The binder covers a stretch of β-strands, along with neighbouring loops and the end of a helix, on an IclR family transcriptional regulator domain-containing protein from Paraburkholderia sediminicola. This surface mixes nonpolar side chains with charged ones and exposed backbone. The binder, an 85-residue miniprotein, meets it mainly through its first two helices.

Target sequence: MELVVKEFGETASLHVRCGDRRVCVEVVDGTHSVRRVVPLGETLPIYAGESGRILLSGLIDQELQRQLDVAARNGIDCAALGRDVATAQHQGWIIGAGMRTPDVGSISIAIHGATRAVAALTVSGPLNRWTESAMKTALPRLLELIRPISVQFEKLAAE

Starting binder: MENKEVKNIPFRWLKNLFEKAIETGKYEEAEEIMLDLIDKFGLEKLGVDKDEIKEVFKLLKSDPEKVEEIRKDFIEKLDEKARKQ

Co-folded model of the target and the binder:
Amino acid sequence: MELVVKEFGETASLHVRCGDRRVCVEVVDGTHSVRRVVPLGETLPIYAGESGRILLSGLIDQELQRQLDVAARNGIDCAALGRDVATAQHQGWIIGAGMRTPDVGSISIAIHGATRAVAALTVSGPLNRWTESAMKTALPRLLELIRPISVQFEKLAAE
Amino acid sequence: MENKEVKNIPFRWLKNLFEKAIETGKYEEAEEIMLDLIDKFGLEKLGVDKDEIKEVFKLLKSDPEKVEEIRKDFIEKLDEKARKQ
């Protein structure tokens, strides 16, 4: 994660699922004075943000449906959430350009255990700097830089 | 050459969550999360002992005046396990 921040300057964070929650287990702060702050240890509903969509994309169908039902009971637009999860399942990443957190750009990348996404690595920053175009351009290099982390998760035997 | 950052990732998670628990006082939530991560990612195979996790939070609740001593001892135990990897 430090190499990601060294190269791109934006905050990198790592999120995992614990029950119905997502938990931030690592953060490396961006290098700019104006930057996205992601609290270490932050606990949010599993459906929150791009990181949540990535984590939901790793669930088996029965558990995914259960989480979508929970989100619906909490007033979440589950048609939109379901489309985002399907995107994350298909391509392994998802970009948010200010829709869920105004003025924040966020790209979240799935990190796989044996077969399924078990973590989300997220790079986030101010949308006027960390633009949708910047995030898409950065994606191939981000995938390269996180490969050692992906290898470690495969060895941890998480499903 | 081995990437030491990657090798230490699970121990960093446990240290991060533990330090946050001390800062916020949310011991029950942190214990639950740490035990779940240990199971989910098979961290017992790396020498992480779930009973030590339960014991450290029990000590924090029973001896709040010793928070810094308990913190230092537990972080040192985690660092020793990380070095053995």

Every structure and outcome here is a computed estimate, and none has been measured. Swaps are always in the binder, and each round is compared with the baseline, the best design so far.

## Round 1

The swaps are E5W+W13K+K20S+K40M. Binder Trp13 lies against target Leu14, Val25, Glu26 and Phe153, while Lys40 hydrogen-bonds to the backbone of target Arg17. Binder Lys20 grazes the target, and Glu5 has no stable contact.

Computed binding goes down sharply, and no reliable pose emerges. Replacing a large ring with a charge on a mostly nonpolar patch is the likeliest cause, though the other swaps may contribute.

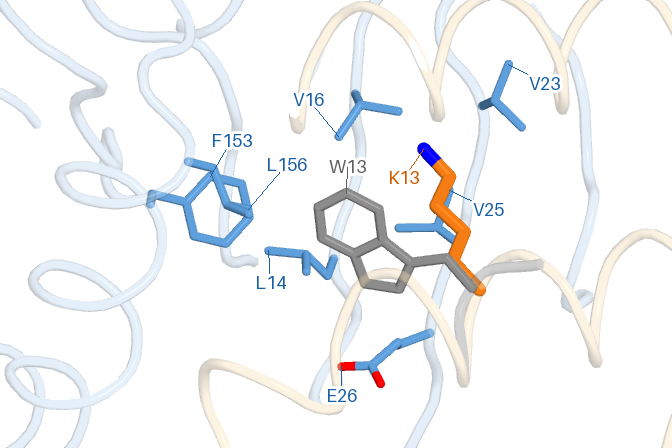
W13K, laid onto the earlier pose near target Leu14, Val25, Glu26 and Phe153, with the old side chain gray, the new one orange and target residues blue. Here and below, any dashes link polar atoms that lie close in one sampled model; the text counts only contacts that most of the models share.

## Round 2

In N3S+I9M+E29R+L37K, binder Glu29 starts in a salt bridge with target Arg21, and Leu37 rests on target Val16. Binder Ile9 skims target Glu26, and Asn3 is free.

The variant comes out far behind in the prediction. Binder Met9 reaches target Ile149, Gln152 and Phe153, and Lys37 takes over the backbone hydrogen bond from Lys40. However, binder Arg29 now faces target Arg21, and repulsion plausibly outweighs any gains.

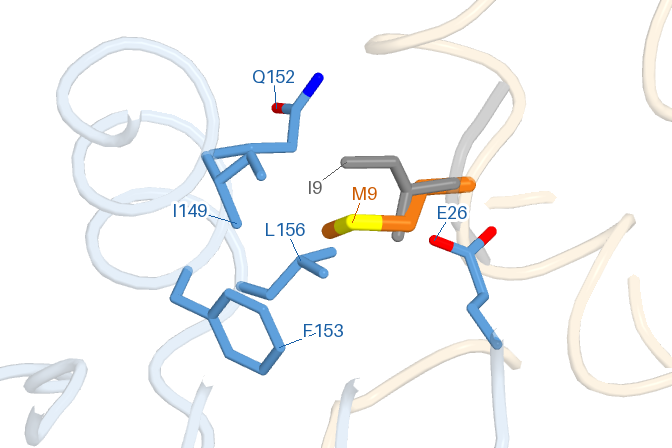
I9M, with target Glu26, Ile149, Gln152 and Phe153.

## Round 3

E32A+L37F+K40A+L46F alters the binder's Glu32, paired with target Arg21; Leu37, on target Val16; Lys40, bonded to target Arg17; and Leu46, at the fringe of target Leu156.

Computed binding goes down. Binder Phe37 spans target Val16 and Cys18, but the alanines hardly reach their partners and Phe46 makes no lasting contact. Extra nonpolar contact apparently cannot replace the salt bridge and hydrogen bond.

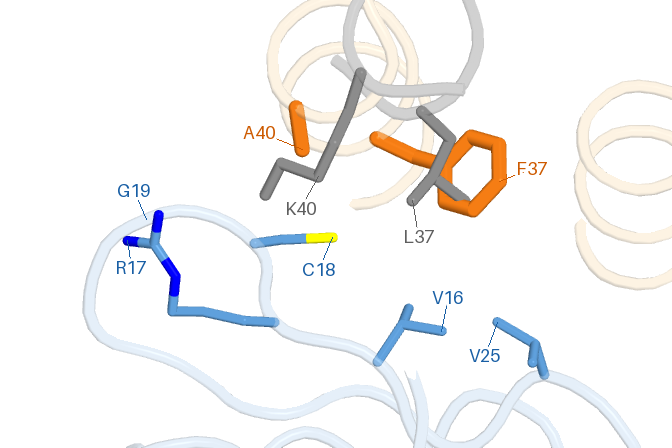
L37F and K40A, with target Val16, Arg17 and Cys18.

## Round 4

V6F+G42A changes two binder loop residues: Val6, which touches target Gln152, and Gly42, which has no partner.

Computed binding stays about level, so the baseline stands. Binder Phe6 meets the same glutamine, now joined by Ile9, and Ala42 stays clear. The larger ring seems to add little here.

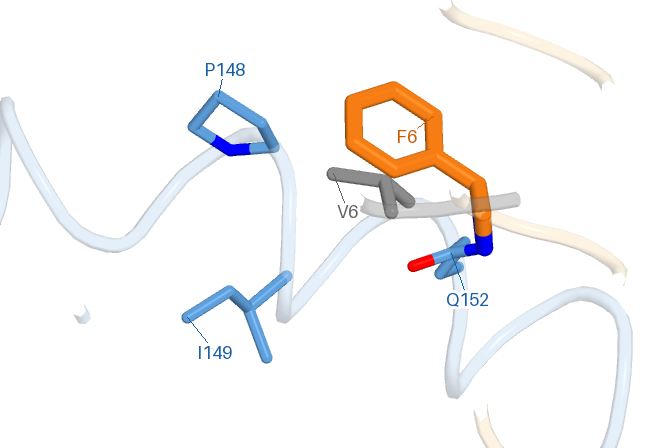
V6F, with target Pro148, Ile149 and Gln152.

## Round 5

E5D+R12Y replaces the binder's unengaged Glu5 and its Arg12, which forms a salt bridge with target Glu26.

This pair comes out behind in the prediction. Binder Tyr12 leans on the glutamate but cannot complement its charge. With Asp5 still off the interface, the lost salt bridge is the probable cause.

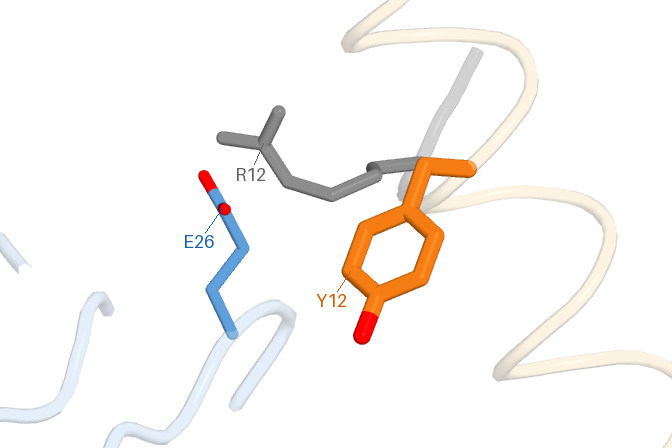
R12Y, with target Glu26.

## Round 6

The next pair is I9P+K40Q. Binder Ile9 only brushes target Glu26, and Lys40 bonds to the backbone of target Arg17 while lying near its positive side chain.

Computed binding goes up, and both swaps enter the baseline. Binder Gln40 keeps the hydrogen bond without the like charge. Pro9 settles against target Gln152 and may stiffen the approach to the binder's first helix. Either swap could be responsible.

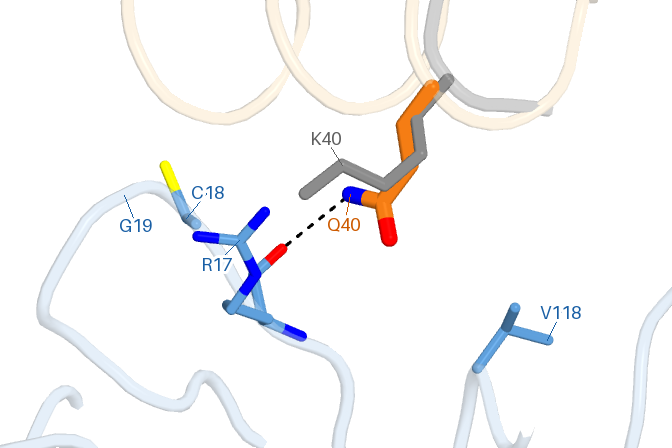
K40Q, with target Arg17, Cys18 and Gly19.

## Round 7

K20Y+F41I involves binder Lys20, at the edge of target Leu40, and binder Phe41, nestled among target Val16, Val118, Phe153 and Leu156.

The design comes out well behind in the prediction. Binder Tyr20 covers target Leu40 and Gly41, but Ile41 loses touch with the target. The shorter, branched side chain probably cannot reach the nonpolar cluster, though the tyrosine's bulk may also hurt.

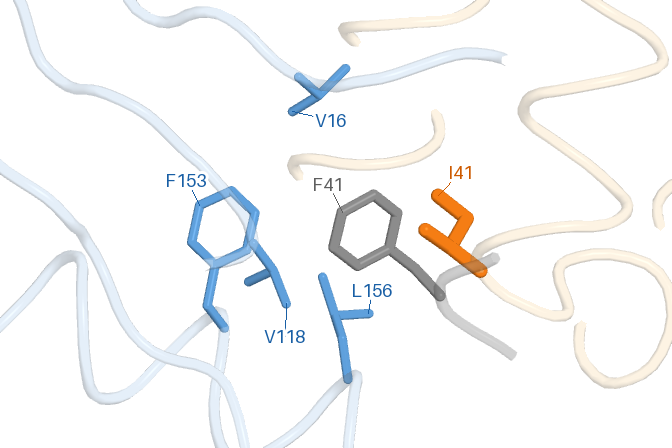
F41I, with target Val16, Val118, Phe153 and Leu156.

## Round 8

L17R+K20N acts on the binder's first helix, where Leu17 lightly touches target Val23, Cys24, Val25 and Gly41, and Lys20 grazes target Leu40.

Computed binding goes down steeply, leaving no trustworthy pose. Arginine may be hard to accommodate beside these nonpolar residues, or it may disturb the binder's own fold.

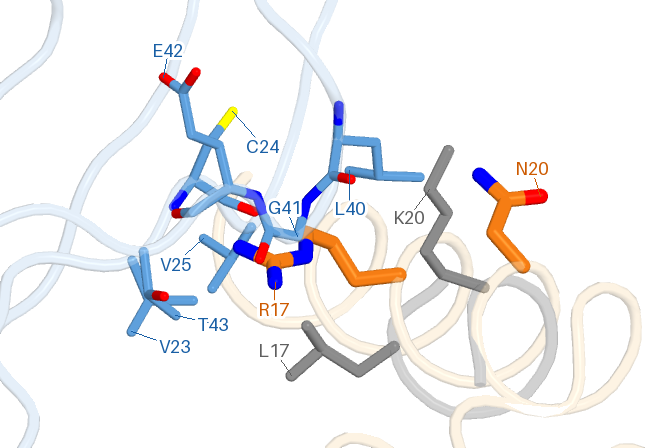
L17R and K20N, laid onto the earlier pose near target Val23, Val25, Leu40 and Gly41.

## Round 9

Before P9H+N16I, binder Pro9 sits on target Gln152. Binder Asn16 hydrogen-bonds to the backbone of target Val25 and touches target Leu40.

The prediction puts this variant about even, and neither swap is kept. Binder Ile16 retains the leucine contact but loses the hydrogen bond, while His9 forms one with target Glu26. Contacts also shift around binder Trp13 and Ile33, so gains and losses may cancel.

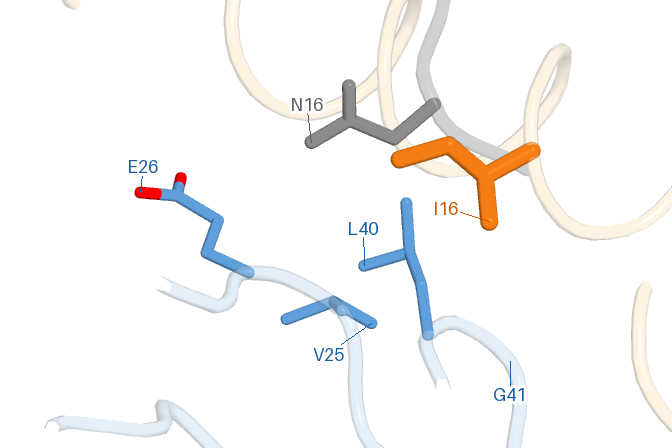
N16I, with target Val25, Glu26 and Leu40.

## Round 10

K15A+K20A+D36E+A82S changes binder Asp36, against target Cys18, and binder Lys20, just reaching target Leu40. The binder's Lys15 and Ala82 are off the interface.

The variant comes out ahead in the prediction and becomes the baseline, with all four swaps. The longer binder Glu36 keeps its contact and adds a salt bridge to target Arg21, while Ala20 fits against target Leu40. Both are plausible contributors, though neither is tested alone. The gain comes despite binder Phe41 leaving target Val118 and Phe153.

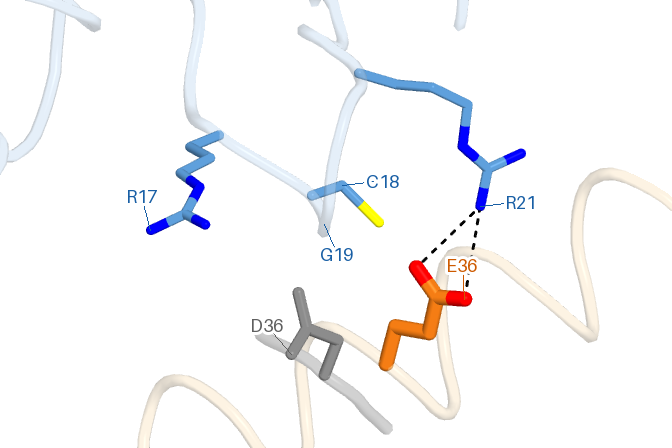
D36E, with target Cys18 and Arg21.

## Round 11

W13F+L46K replaces the binder's free Leu46 and its Trp13, which now contacts target Leu14, Val16, Val25 and Phe153 and hydrogen-bonds to target Glu26.

Computed binding is essentially unchanged, as is the baseline. Binder Phe13 gives up target Val16 and the hydrogen bond but covers the rest of the patch. Binder Lys46 pairs with target Glu159, which might offset a small loss.

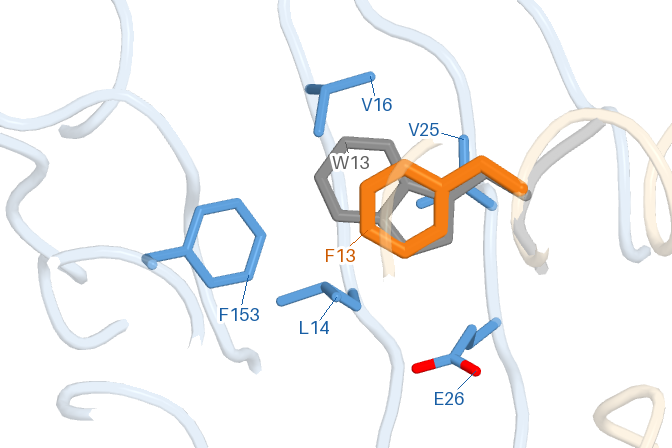
W13F, with target Leu14, Val16, Val25, Glu26 and Phe153.

## Round 12

P9S+R12K+N16W+L17M reworks the binder's first helix and the loop before it. The old residues meet target Gln152, Glu26, Val25 and Leu40, and the strand around Val23, respectively.

Computed binding goes down by a wide margin. Yet binder Ser9 and Lys12 both engage target Glu26, Met17 meets target Val23 and Gly41, and Trp16 spreads across target Val25 to Val27. The backbone hydrogen bond is gone, but round 9 tolerated that. The contacts do not readily explain the drop, though tryptophan may crowd the helix.

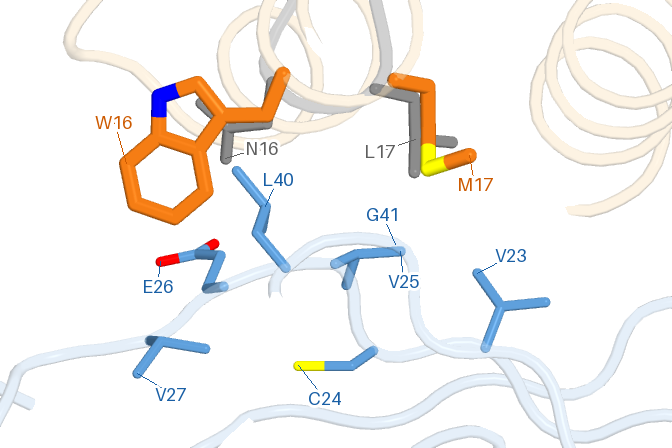
N16W and L17M, with target Val23, Val25, Val27 and Leu40.

## Round 13

P9V+W13I+N16M+E32W changes binder Pro9 on target Gln152, Trp13 on the nonpolar patch, Asn16 at the backbone of target Val25, and Glu32 opposite target Arg21.

It comes out far behind in the prediction, without a dependable pose. Losing the aromatic ring along with polar anchors is probably too much, but the effects cannot be separated.

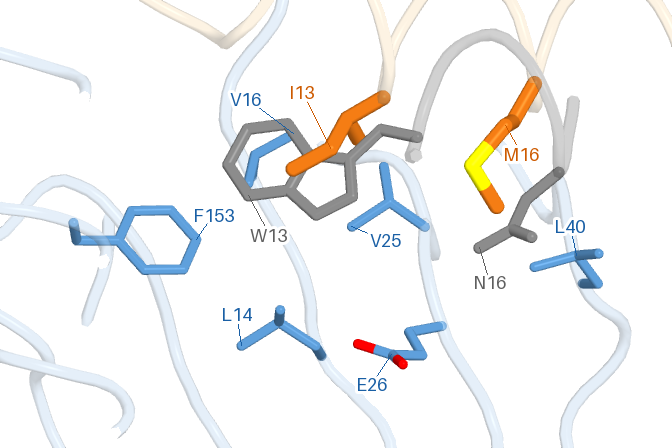
W13I and N16M, with target Leu14, Val25, Leu40 and Phe153.

## Round 14

With N8V+E29V, the affected binder residues are Asn8, which has no partner, and Glu29, now hydrogen-bonded to target Thr43.

Computed binding goes down. Binder Val29 makes no contact, Val8 only grazes target Leu156, and Pro9 slips off target Gln152. The missing hydrogen bond or the shifted loop could account for this.

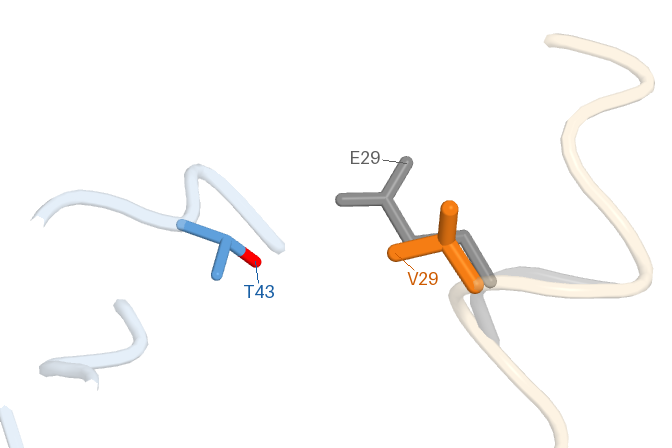
E29V, with target Thr43.

## Round 15

In E2D+K4M+E29L+E36R, binder Glu2 begins near the like charge of target Glu26, and binder Lys4 pairs with the target's own Glu2. Binder Glu29 bonds to target Thr43, and Glu36 to target Arg21.

The result comes out far behind in the prediction, with no convincing pose. As in round 2, an arginine replaces an acid near target Arg21, so repulsion is a reasonable suspect alongside the other lost polar contacts.

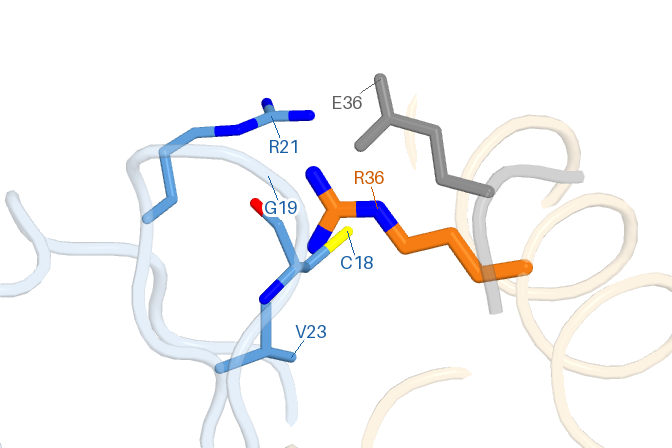
E36R, laid onto the earlier pose near target Cys18 and Arg21.

## Round 16

N3S+W13F pairs a swap at the binder's unengaged Asn3 with one at Trp13, on the patch around target Leu14 and Phe153.

Computed binding holds roughly steady, and the baseline stays. Binder Phe13 again loses the hydrogen bond and target Val16, which binder Leu37 now touches. With Ser3 making no contact, phenylalanine appears sufficient without help from Lys46.

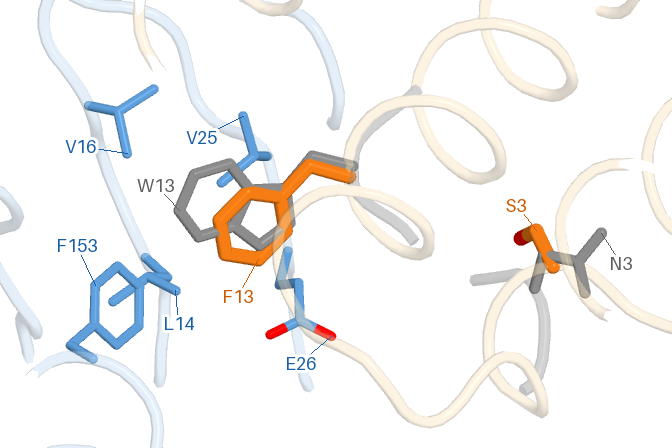
W13F and N3S, with target Leu14, Val25, Glu26 and Phe153.

## What the predictions favor

The best design is that of round 10, carrying I9P+K15A+K20A+D36E+K40Q+A82S. It has a confidently modelled interface and comes out ahead of the start in the prediction.

Final binder: MENKEVKNPPFRWLANLFEAAIETGKYEEAEEIMLELIDQFGLEKLGVDKDEIKEVFKLLKSDPEKVEEIRKDFIEKLDEKSRKQ

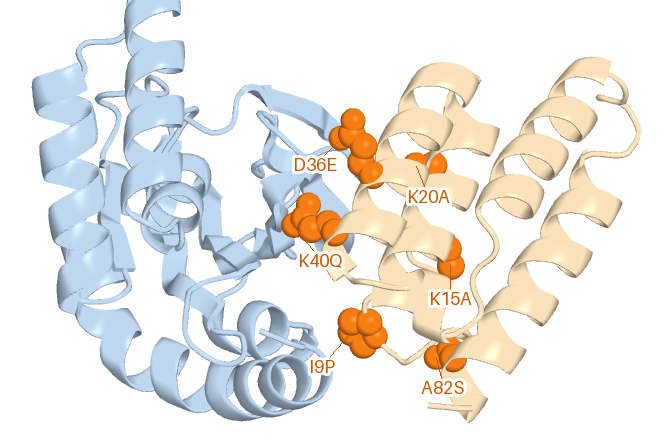
The whole final complex, with the target pale blue, the binder pale orange and side chains that differ from the start as orange spheres.

The predictions favor an aromatic ring, tryptophan or phenylalanine, at binder position 13, over target Leu14, Val25 and Phe153. Around it, the best design places nonpolar binder residues: Pro9 on target Gln152, Pro10 on target Leu156, Ala20 on target Leu40, and Ile33 and Leu37 by target Cys18.

They also favor complementary polar groups: a positive residue at binder position 12 for target Glu26, acids at 32 and 36 for target Arg21, glutamate at 29 for target Thr43, and neutral glutamine at 40 for the backbone of target Arg17. Binder Asn16 bonds to the backbone of target Val25, though isoleucine is tolerated there alongside His9.

The changes to avoid, all judged from combined swaps, are positive charge facing target Arg21, charge at binder positions 13 or 17, loss of the ring at 13 or 41, and trading polar anchors for nonpolar bulk.